# Designing a minibinder against a MerR family regulator

A helical phenylalanine sits at the centre of the binding site on this target, a MerR family transcriptional regulator from Oxalobacteraceae. To one side lies an arginine-rich patch, and to the other a short loop leading into a helix. The starting design is an 84-residue minibinder that lays its second helix across all of these features.

Target sequence: MKIGELARKSGLTPSAIRFYEEQGLLAPISRTAAGYREYSNYAMERLHVIQVSKRLGFSLDVIKGMFGENGQCLKKEILERTETRLLEVEEQQEALARQHRELLALRAILRDESVSRPFCENLAVN

Starting binder sequence: SIRAEIRRLEARLREIRAQLAAASARYERQKAENRRKLASGELSRAEAHRELQAIESEHMRIAVPLHEQENEVEDRIRELRALL

Backbone model:
């Protein structure tokens, strides 16, 4: 199918599809005599995998590694990268949990009407 | 003439592609710096991931409109060549 049909079916612009091609995530199977790009039916599945993987926060270079030389999904590679992505998410969750605990402690200090001022001079964070 | 207009459009296409190449080179340098910061411990995994997402988003913001211009110029050249 031509880039215009692929764009319509995938919900992407032709320029976005061209961007993914330039990143090495997608390739046309042929060109017409006039030079128009043609894509296989597998292009739709690949764009879907790209879009899902982006929603899950995978970088474009990581997504590129999810496909083999024939365009097939590499299950073991995807699992390995998913485990790495989970570590990144877990680290972010822990950082947010620490911040949440610190904000709770600060709020308790600010709500305690028996605590004398100057509050800022004695703001010690443990 | 048609051929003169094609030559002008081809020059414009080369200019657009030069801009894309420059954007890609900047993008690659930013990714390399991000990897260096992660490897040195300057950034945590989560911080490095967040920075990389911002680098990718900025590159898309720059490159996608250039690809739009590239597509438009290519289409116009094809239209004109069909008249020869």
């Amino acid at each position: 199918m031509k880039i215009g049909e692929l764009a319509r079916k995938s919900g992407l612009t032709p320029s976005a599809i061209r961007f993914y091609e330039e990143q090495g995530l997608l390739a046309p199977i042929s060109r017409t005599a006039a030079g128009y790009r043609e894509y296989s039916n597998y292009a739709m599945e690949r764009l879907h995998v790209i879009q899902v993987s982006k929603r899950l926060g995978f970088s474009l270079d990581v997504i590129k590694g999810m496909f083999g030389e024939n365009g097939q999904c590499l299950k073991k590679e995807i699992l390995e990268r998913t485990e790495t992505r989970l570590l990144e998410v877990e680290e972010q969750q822990e950082a947010l949990a620490r911040q949440h605990r610190e904000l709770l402690a600060l709020r308790a200090i600010l709500r305690d009407e028996s605590v004398s001022r100057p509050f800022c001079e004695n703001l010690a964070v443990n | 003439s048609i051929r003169a207009e094609i030559r002008r459009l081809e020059a414009r296409l080369r200019e657009i592609r030069a801009q894309l190449a420059a954007a890609s080179a900047r993008y690659e340098r930013q990714k390399a710096e991000n990897r260096r910061k992660l490897a040195s411990g300057e950034l945590s995994r989560a911080e490095a991931h967040r920075e990389l997402q911002a680098i990718e988003s900025e590159h898309m913001r720059i490159a996608v409109p250039l690809h739009e211009q590239e597509n438009e110029v290519e289409d116009r050249i094809r239209e004109l060549r069909a008249l020869l």

The phenylalanine is target F19, initially covered by binder H59, M60, A63, V64 and H67. The target's basic patch includes R18 and R37, and its loop runs from G57 to S59. All structures and changes in binding described here come from computation, with nothing measured at the bench. Each trial edits the incumbent, the best design so far, and is compared with it.

## Trial 1: D75P

D75P, in the binder's second helix, decreases predicted affinity. The aspartate only grazes target Y36, and the proline makes no lasting contact. With so little lost at the interface, the likelier cost is to the helix, since proline lacks the amide hydrogen that helical hydrogen bonding requires. D75 stays.

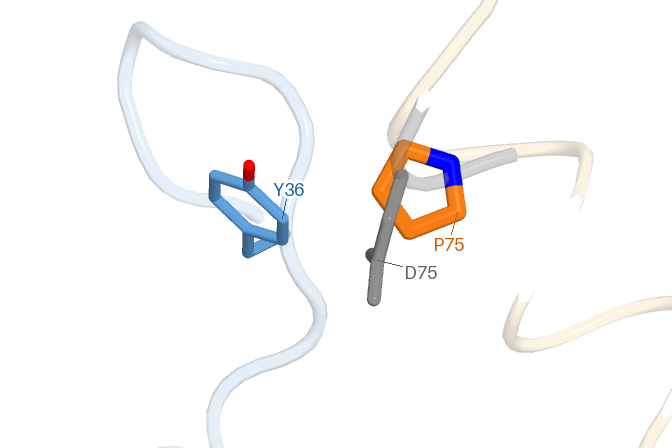
Binder edit D75P beside target Y36, with the old side chain in gray, the new one in orange and the target in blue. Here and below, any dashes link polar atoms that lie close in one sampled model; the text follows the consensus of the predictions, so the two can differ.

## Trial 2: H67E

Predicted affinity decreases sharply with H67E. The histidine, on the second helix, nestles among target S15, R18, F19 and E22, whereas the glutamate variant cannot be placed reliably on the target. Losing the ring beside F19 and bringing a negative charge near E22 could both contribute. The incumbent keeps H67.

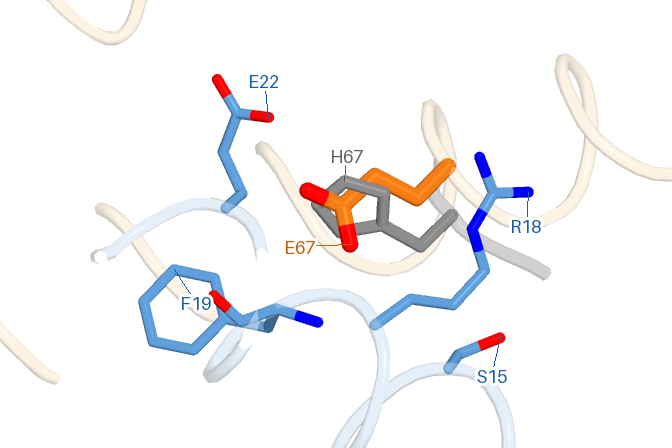
Binder edit H67E among target S15, R18, F19 and E22.

## Trial 3: A46L and E56D

Together, A46L and E56D in the second helix increase predicted affinity. Binder A46 touches target E91 and Q92 and hydrogen bonds to E91 through its backbone; L46 rests against Q92. Binder D56 keeps the glutamate's contact with target L60 and its hydrogen bond to that residue's backbone, but no longer touches target S59.

Elsewhere, binder R45 gains a salt bridge to target E91, binder H49 leaves target E88, and binder Q53 loses its hydrogen bond to the backbone of target G57. Neither edit can be credited alone, and both carry forward.

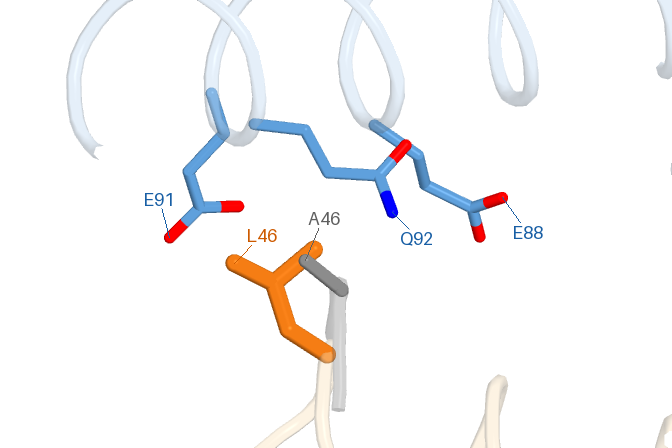
Binder edit A46L with target E88, E91 and Q92.

## Trial 4: R78F

Near the end of the second helix, R78F decreases predicted affinity. Both side chains lie against target Y36, but only arginine hydrogen bonds to the backbone of target A34. The phenyl ring has no donor to offer, which probably accounts for the loss. R78 is retained.

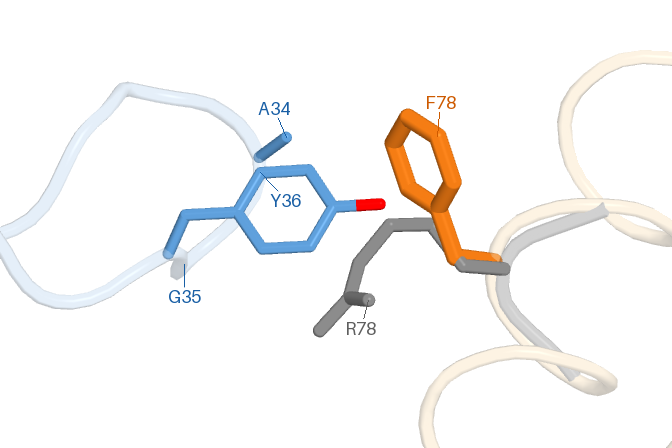
Binder edit R78F beside target A34, G35 and Y36.

## Trial 5: Q53L

Q53L increases predicted affinity and enters the incumbent. The glutamate, on the second helix, by now only brushes target G57, while leucine settles against both G57 and S59. A nonpolar side chain covering this target loop seems more useful than an amide that has lost its hydrogen bond.

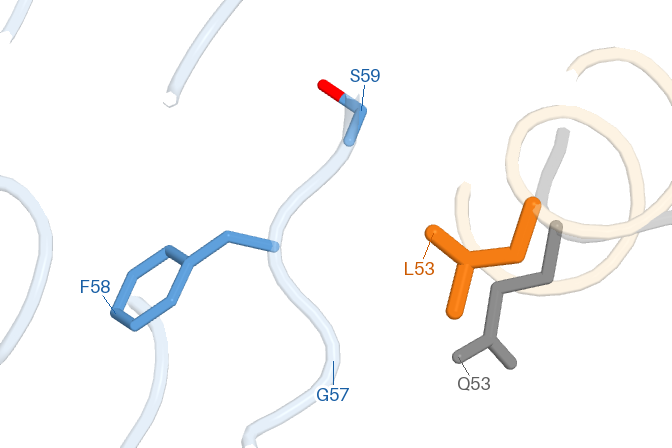
Binder edit Q53L at target G57, F58 and S59.

## Trial 6: R17E and L53G

Combining R17E in the first helix with L53G in the second decreases predicted affinity. Binder R17 sits near the like charge of target R18; glutamate removes that pairing but finds no steady partner. Glycine gives up the leucine's contacts with target G57 and S59, although binder H49 now touches and hydrogen bonds to target R85. Lost packing and glycine's weak helix preference are plausible causes, but the edits are not separated. Neither is kept.

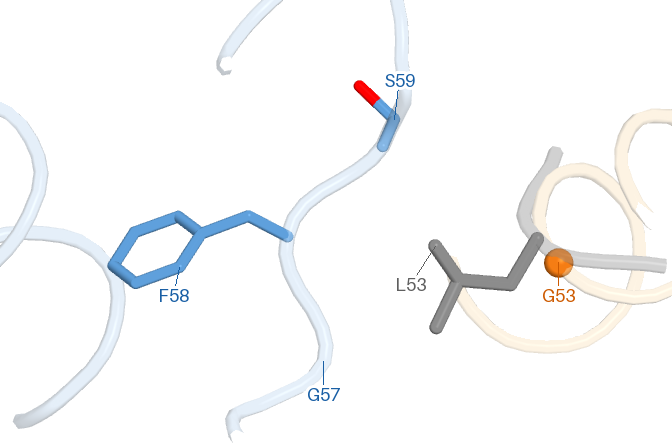
Binder edit L53G at target G57, F58 and S59.

## Trial 7: L53Q and V64L

With L53Q and V64L, predicted affinity is about unchanged. Binder Q53 trades the leucine's loop packing for a hydrogen bond to the backbone of target G57. Further along the second helix, L64 touches target S15 and A16, where valine touches S15 and F19. Binder S24 and H67 also gain hydrogen bonds to target E22. The edits may offset each other, and the incumbent stands.

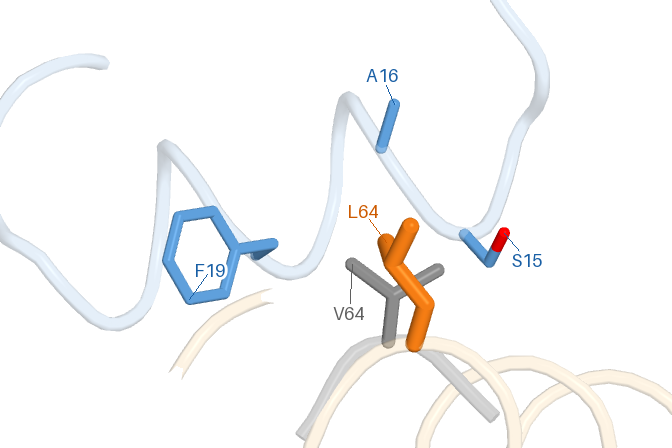
Binder edit V64L near target S15, A16 and F19.

## Trial 8: N71G

N71G leaves predicted affinity roughly where it was. The asparagine, on the second helix, hydrogen bonds to target R18, which glycine hardly reaches. Binder R17 also ceases to sit close to R18. The hydrogen bond appears to be worth little, perhaps because water can satisfy the same groups. The edit is not adopted.

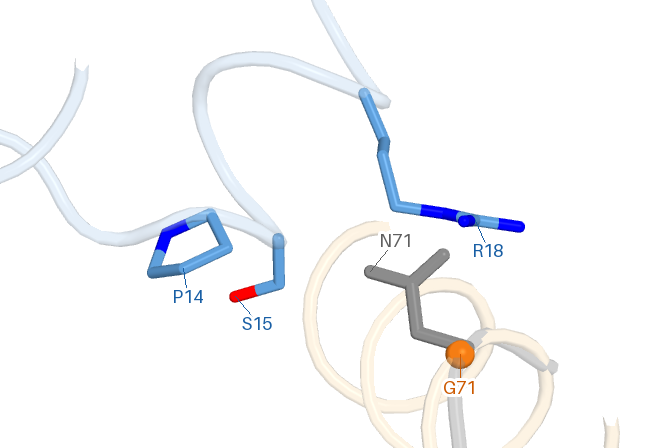
Binder edit N71G near target P14, S15 and R18.

## Trial 9: D56Y

D56Y brings a large decrease in predicted affinity. The aspartate touches target L60 and hydrogen bonds to its backbone, while the tyrosine variant has no dependable modelled position. L60 begins a target helix, where exposed backbone amides tend to welcome a carboxylate, and a bulky ring probably cannot fill that role. D56 remains.

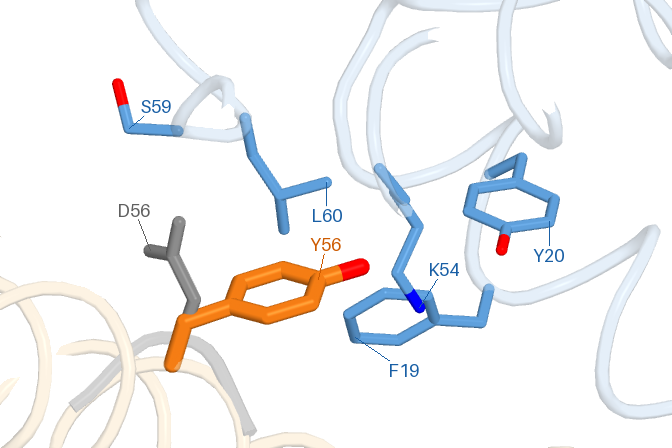
Binder edit D56Y, with the variant laid onto the earlier design's pose, among target F19, Y20, K54, S59 and L60.

## Trial 10: N71L

Predicted affinity increases with N71L, which carries forward. In place of the asparagine's hydrogen bond to target R18, leucine fits against target I3, P14 and R18. Binder E74 loses its salt bridge to R18, and binder R17 now lies near target R37 instead of R18. Burying the nonpolar surface of I3 and P14 apparently outweighs the polar contacts given up.

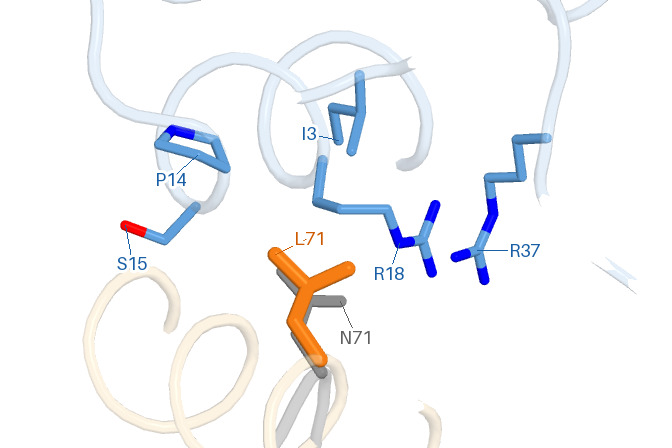
Binder edit N71L among target I3, P14, S15, R18 and R37.

## Trial 11: V64E

V64E makes no appreciable difference to predicted affinity. The valine touches target F19. Glutamate instead lies against target S15 and A16, hydrogen bonding to target T13, S15 and the A16 backbone, while binder M60 gains contact with target A16 and Y20. The cost of stripping water from a carboxylate may cancel the new bonds. V64 stays.

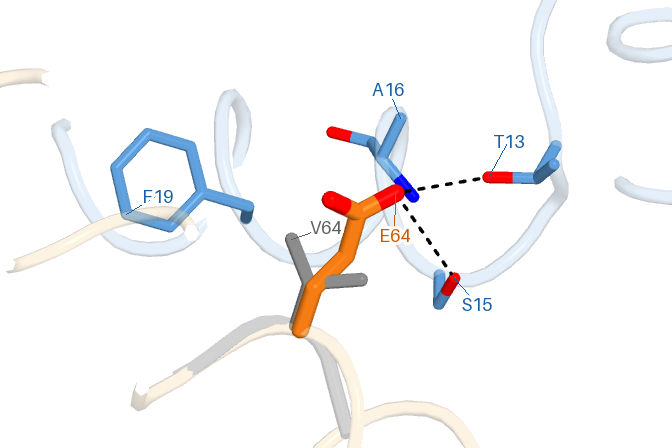
Binder edit V64E with target T13, S15, A16 and F19.

## Trial 12: E74K

The charge reversal E74K, late in the second helix, decreases predicted affinity. A salt bridge with target R37 becomes a close approach of positive charges. Binder L71 also loses touch with target I3, and binder R17 is no longer near R37. Replacing attraction with repulsion is the simplest reading, and E74 is kept.

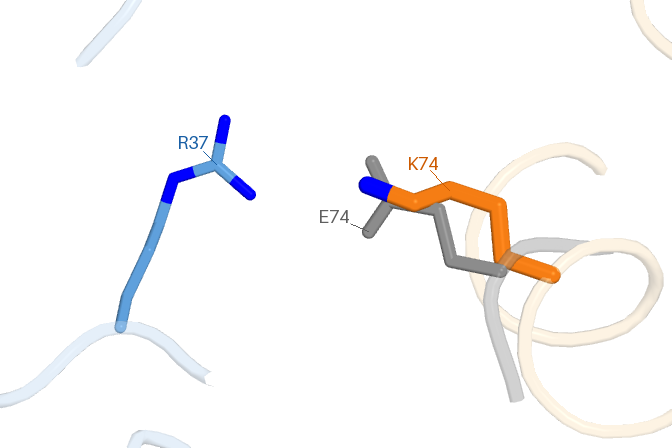
Binder edit E74K beside target R37.

## Trial 13: D56V

Predicted affinity decreases steeply with D56V, and the edit is discarded. Aspartate holds the backbone of target L60, but with valine no trustworthy bound arrangement emerges. Since a small side chain fares badly here as tyrosine does, bulk alone is an unlikely explanation. Both lack the carboxylate that aspartate and the original glutamate share.

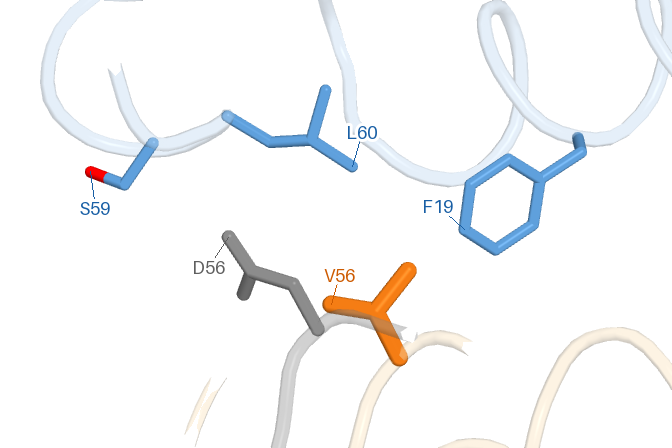
Binder edit D56V near target F19, S59 and L60.

## Trial 14: E70D

Predicted affinity holds about level with E70D. The glutamate, on the second helix, forms a salt bridge with target R18, while the shorter aspartate has no consistent target contact. This bridge therefore seems to add little, as is common for ion pairs open to water. The incumbent is unchanged.

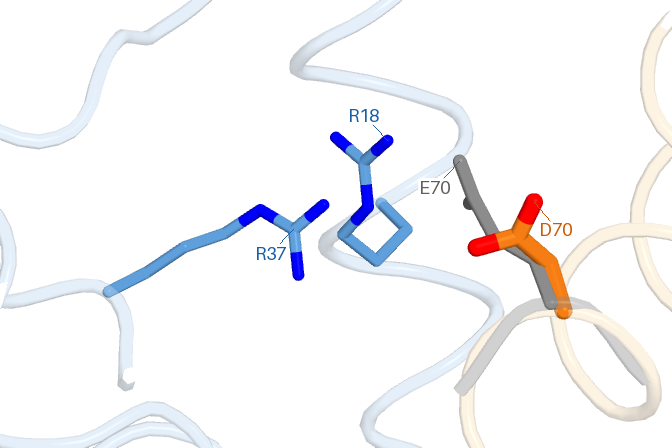
Binder edit E70D near target R18 and R37.

## Trial 15: L71V

L71V decreases predicted affinity. Valine still touches target R18 but misses I3 and P14. Binder E74 regains its salt bridge to R18, and binder R17 is again near R18 rather than target R37. Like asparagine and glycine, valine leaves the nonpolar patch uncovered, suggesting that leucine's advantage lies in reaching it. L71 stays.

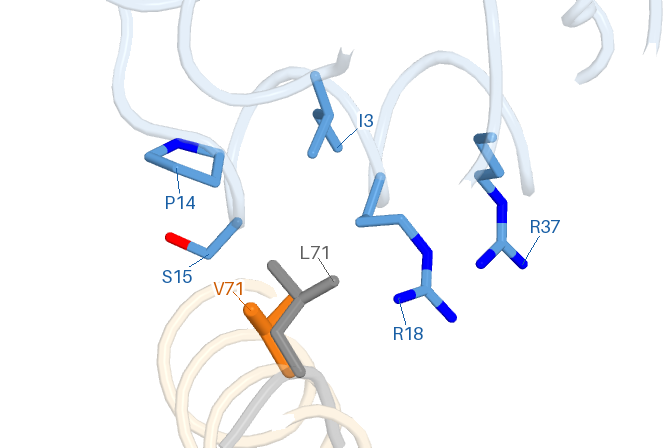
Binder edit L71V among target I3, P14, S15, R18 and R37.

## Trial 16: V64Q

V64Q gives much the same predicted affinity as the incumbent and is not adopted. Glutamine exchanges the valine's contact with target F19 for contacts with target S15 and A16, including a hydrogen bond to S15. Binder M60 again picks up target A16 and Y20. Position 64 appears to have several comparable ways of meeting this helix.

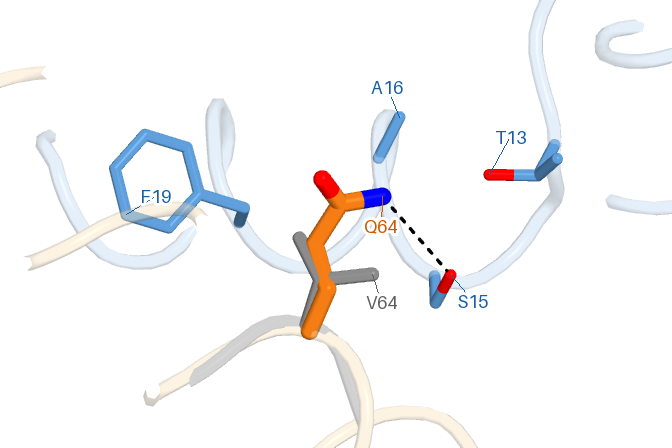
Binder edit V64Q with target T13, S15, A16 and F19.

## Trial 17: Y27F and K31D

Y27F and K31D, both in the first helix, greatly decrease predicted affinity. Binder Y27 lightly touches target Q23 and L60, and binder K31 lies against target D61 in a salt bridge. Neither replacement keeps a stable contact, and the binder shifts on the target. Putting an acid opposite D61 is a plausible cause, though the lost tyrosine hydroxyl may also matter. Both edits are dropped.

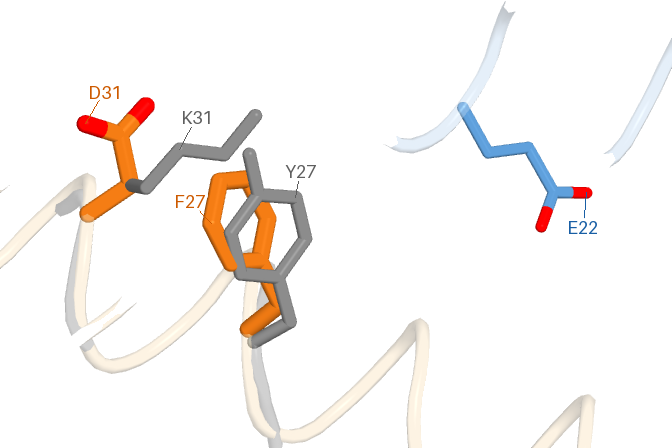
Binder edits Y27F and K31D, with the old binder laid onto the new pose and target E22 drawn.

## Trial 18: H67Y

Little changes in predicted affinity with H67Y. Tyrosine meets target S15, R18, F19 and E22 just as histidine does, although binder H59 loses a hydrogen bond to target Q23. Set beside H67E, this suggests that the site suits a flat ring without needing histidine in particular. H67 remains.

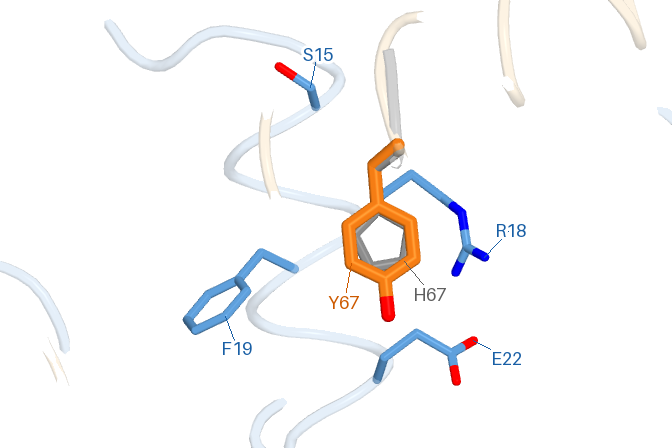
Binder edit H67Y among target S15, R18, F19 and E22.

## Trial 19: L52R and E74K

Pairing L52R with E74K in the second helix decreases predicted affinity. Binder R52 swaps the leucine's contact with target S59 for a salt bridge to target D61. Binder K74 loses the bridge to target R37 and sits near the positive charges of target R31 and R37. As before, binder L71 leaves target I3 and binder R17 is no longer near R37. E74K is harmful alone and could explain the result, leaving the value of L52R unresolved. Neither edit is kept.

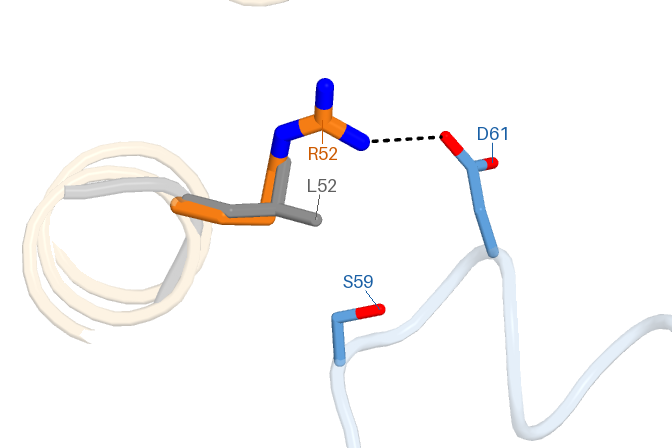
Binder edit L52R beside target S59 and D61.

## The final design

The best design overall is the incumbent from trial 10, carrying A46L, Q53L, E56D and N71L. Its predicted affinity is far higher than that of the starting design, and its interface is modelled with confidence.

Final binder sequence: SIRAEIRRLEARLREIRAQLAAASARYERQKAENRRKLASGELSRLEAHRELLAIDSEHMRIAVPLHEQELEVEDRIRELRALL

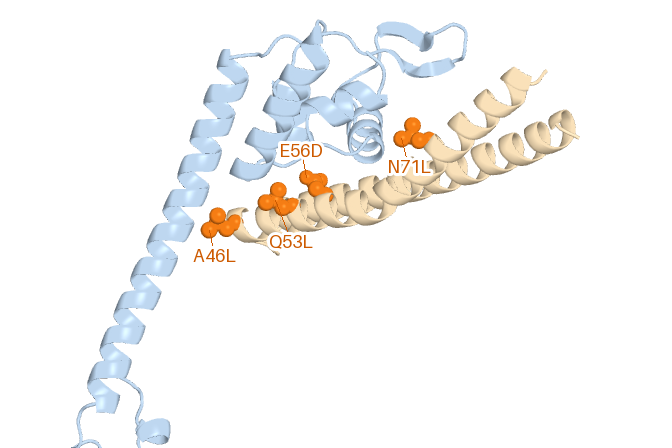
The whole final complex, with the target in pale blue, the binder in pale orange and side chains that differ from the start as orange spheres.

## What this target wants from a binder

The predictions favor a long helix crossing target F19, with particular demands at binder positions 56 and 67. Position 56 calls for a carboxylate that can hydrogen bond to the backbone of target L60. Position 67 calls for a ring, histidine or tyrosine, among target S15, R18, F19 and E22.

Leucines are favored on either side of this centre: at binder 53 over the target's G57 to S59 loop, and at binder 71 against target I3 and P14. Leucine at binder 46 meets target E88, E91 and Q92 in the final model, though its benefit is not separated from that of E56D.

Among charged residues, the predictions favor an acid at binder 74 facing target R37, arginine at binder 78 by target A34 and Y36, and probably lysine at binder 31 facing target D61. Binder 64 is permissive, and extra hydrogen bonds there bring no predicted gain. The salt bridge from binder 70 also appears dispensable.

The binder choices to avoid, on these predictions, are tyrosine or valine at 56, glutamate at 67, a side chain at 71 that misses the nonpolar patch, lysine at 74, proline at 75 and phenylalanine at 78. Glycine at 53 and aspartate at 31 are suspect too, although each appears only alongside another edit.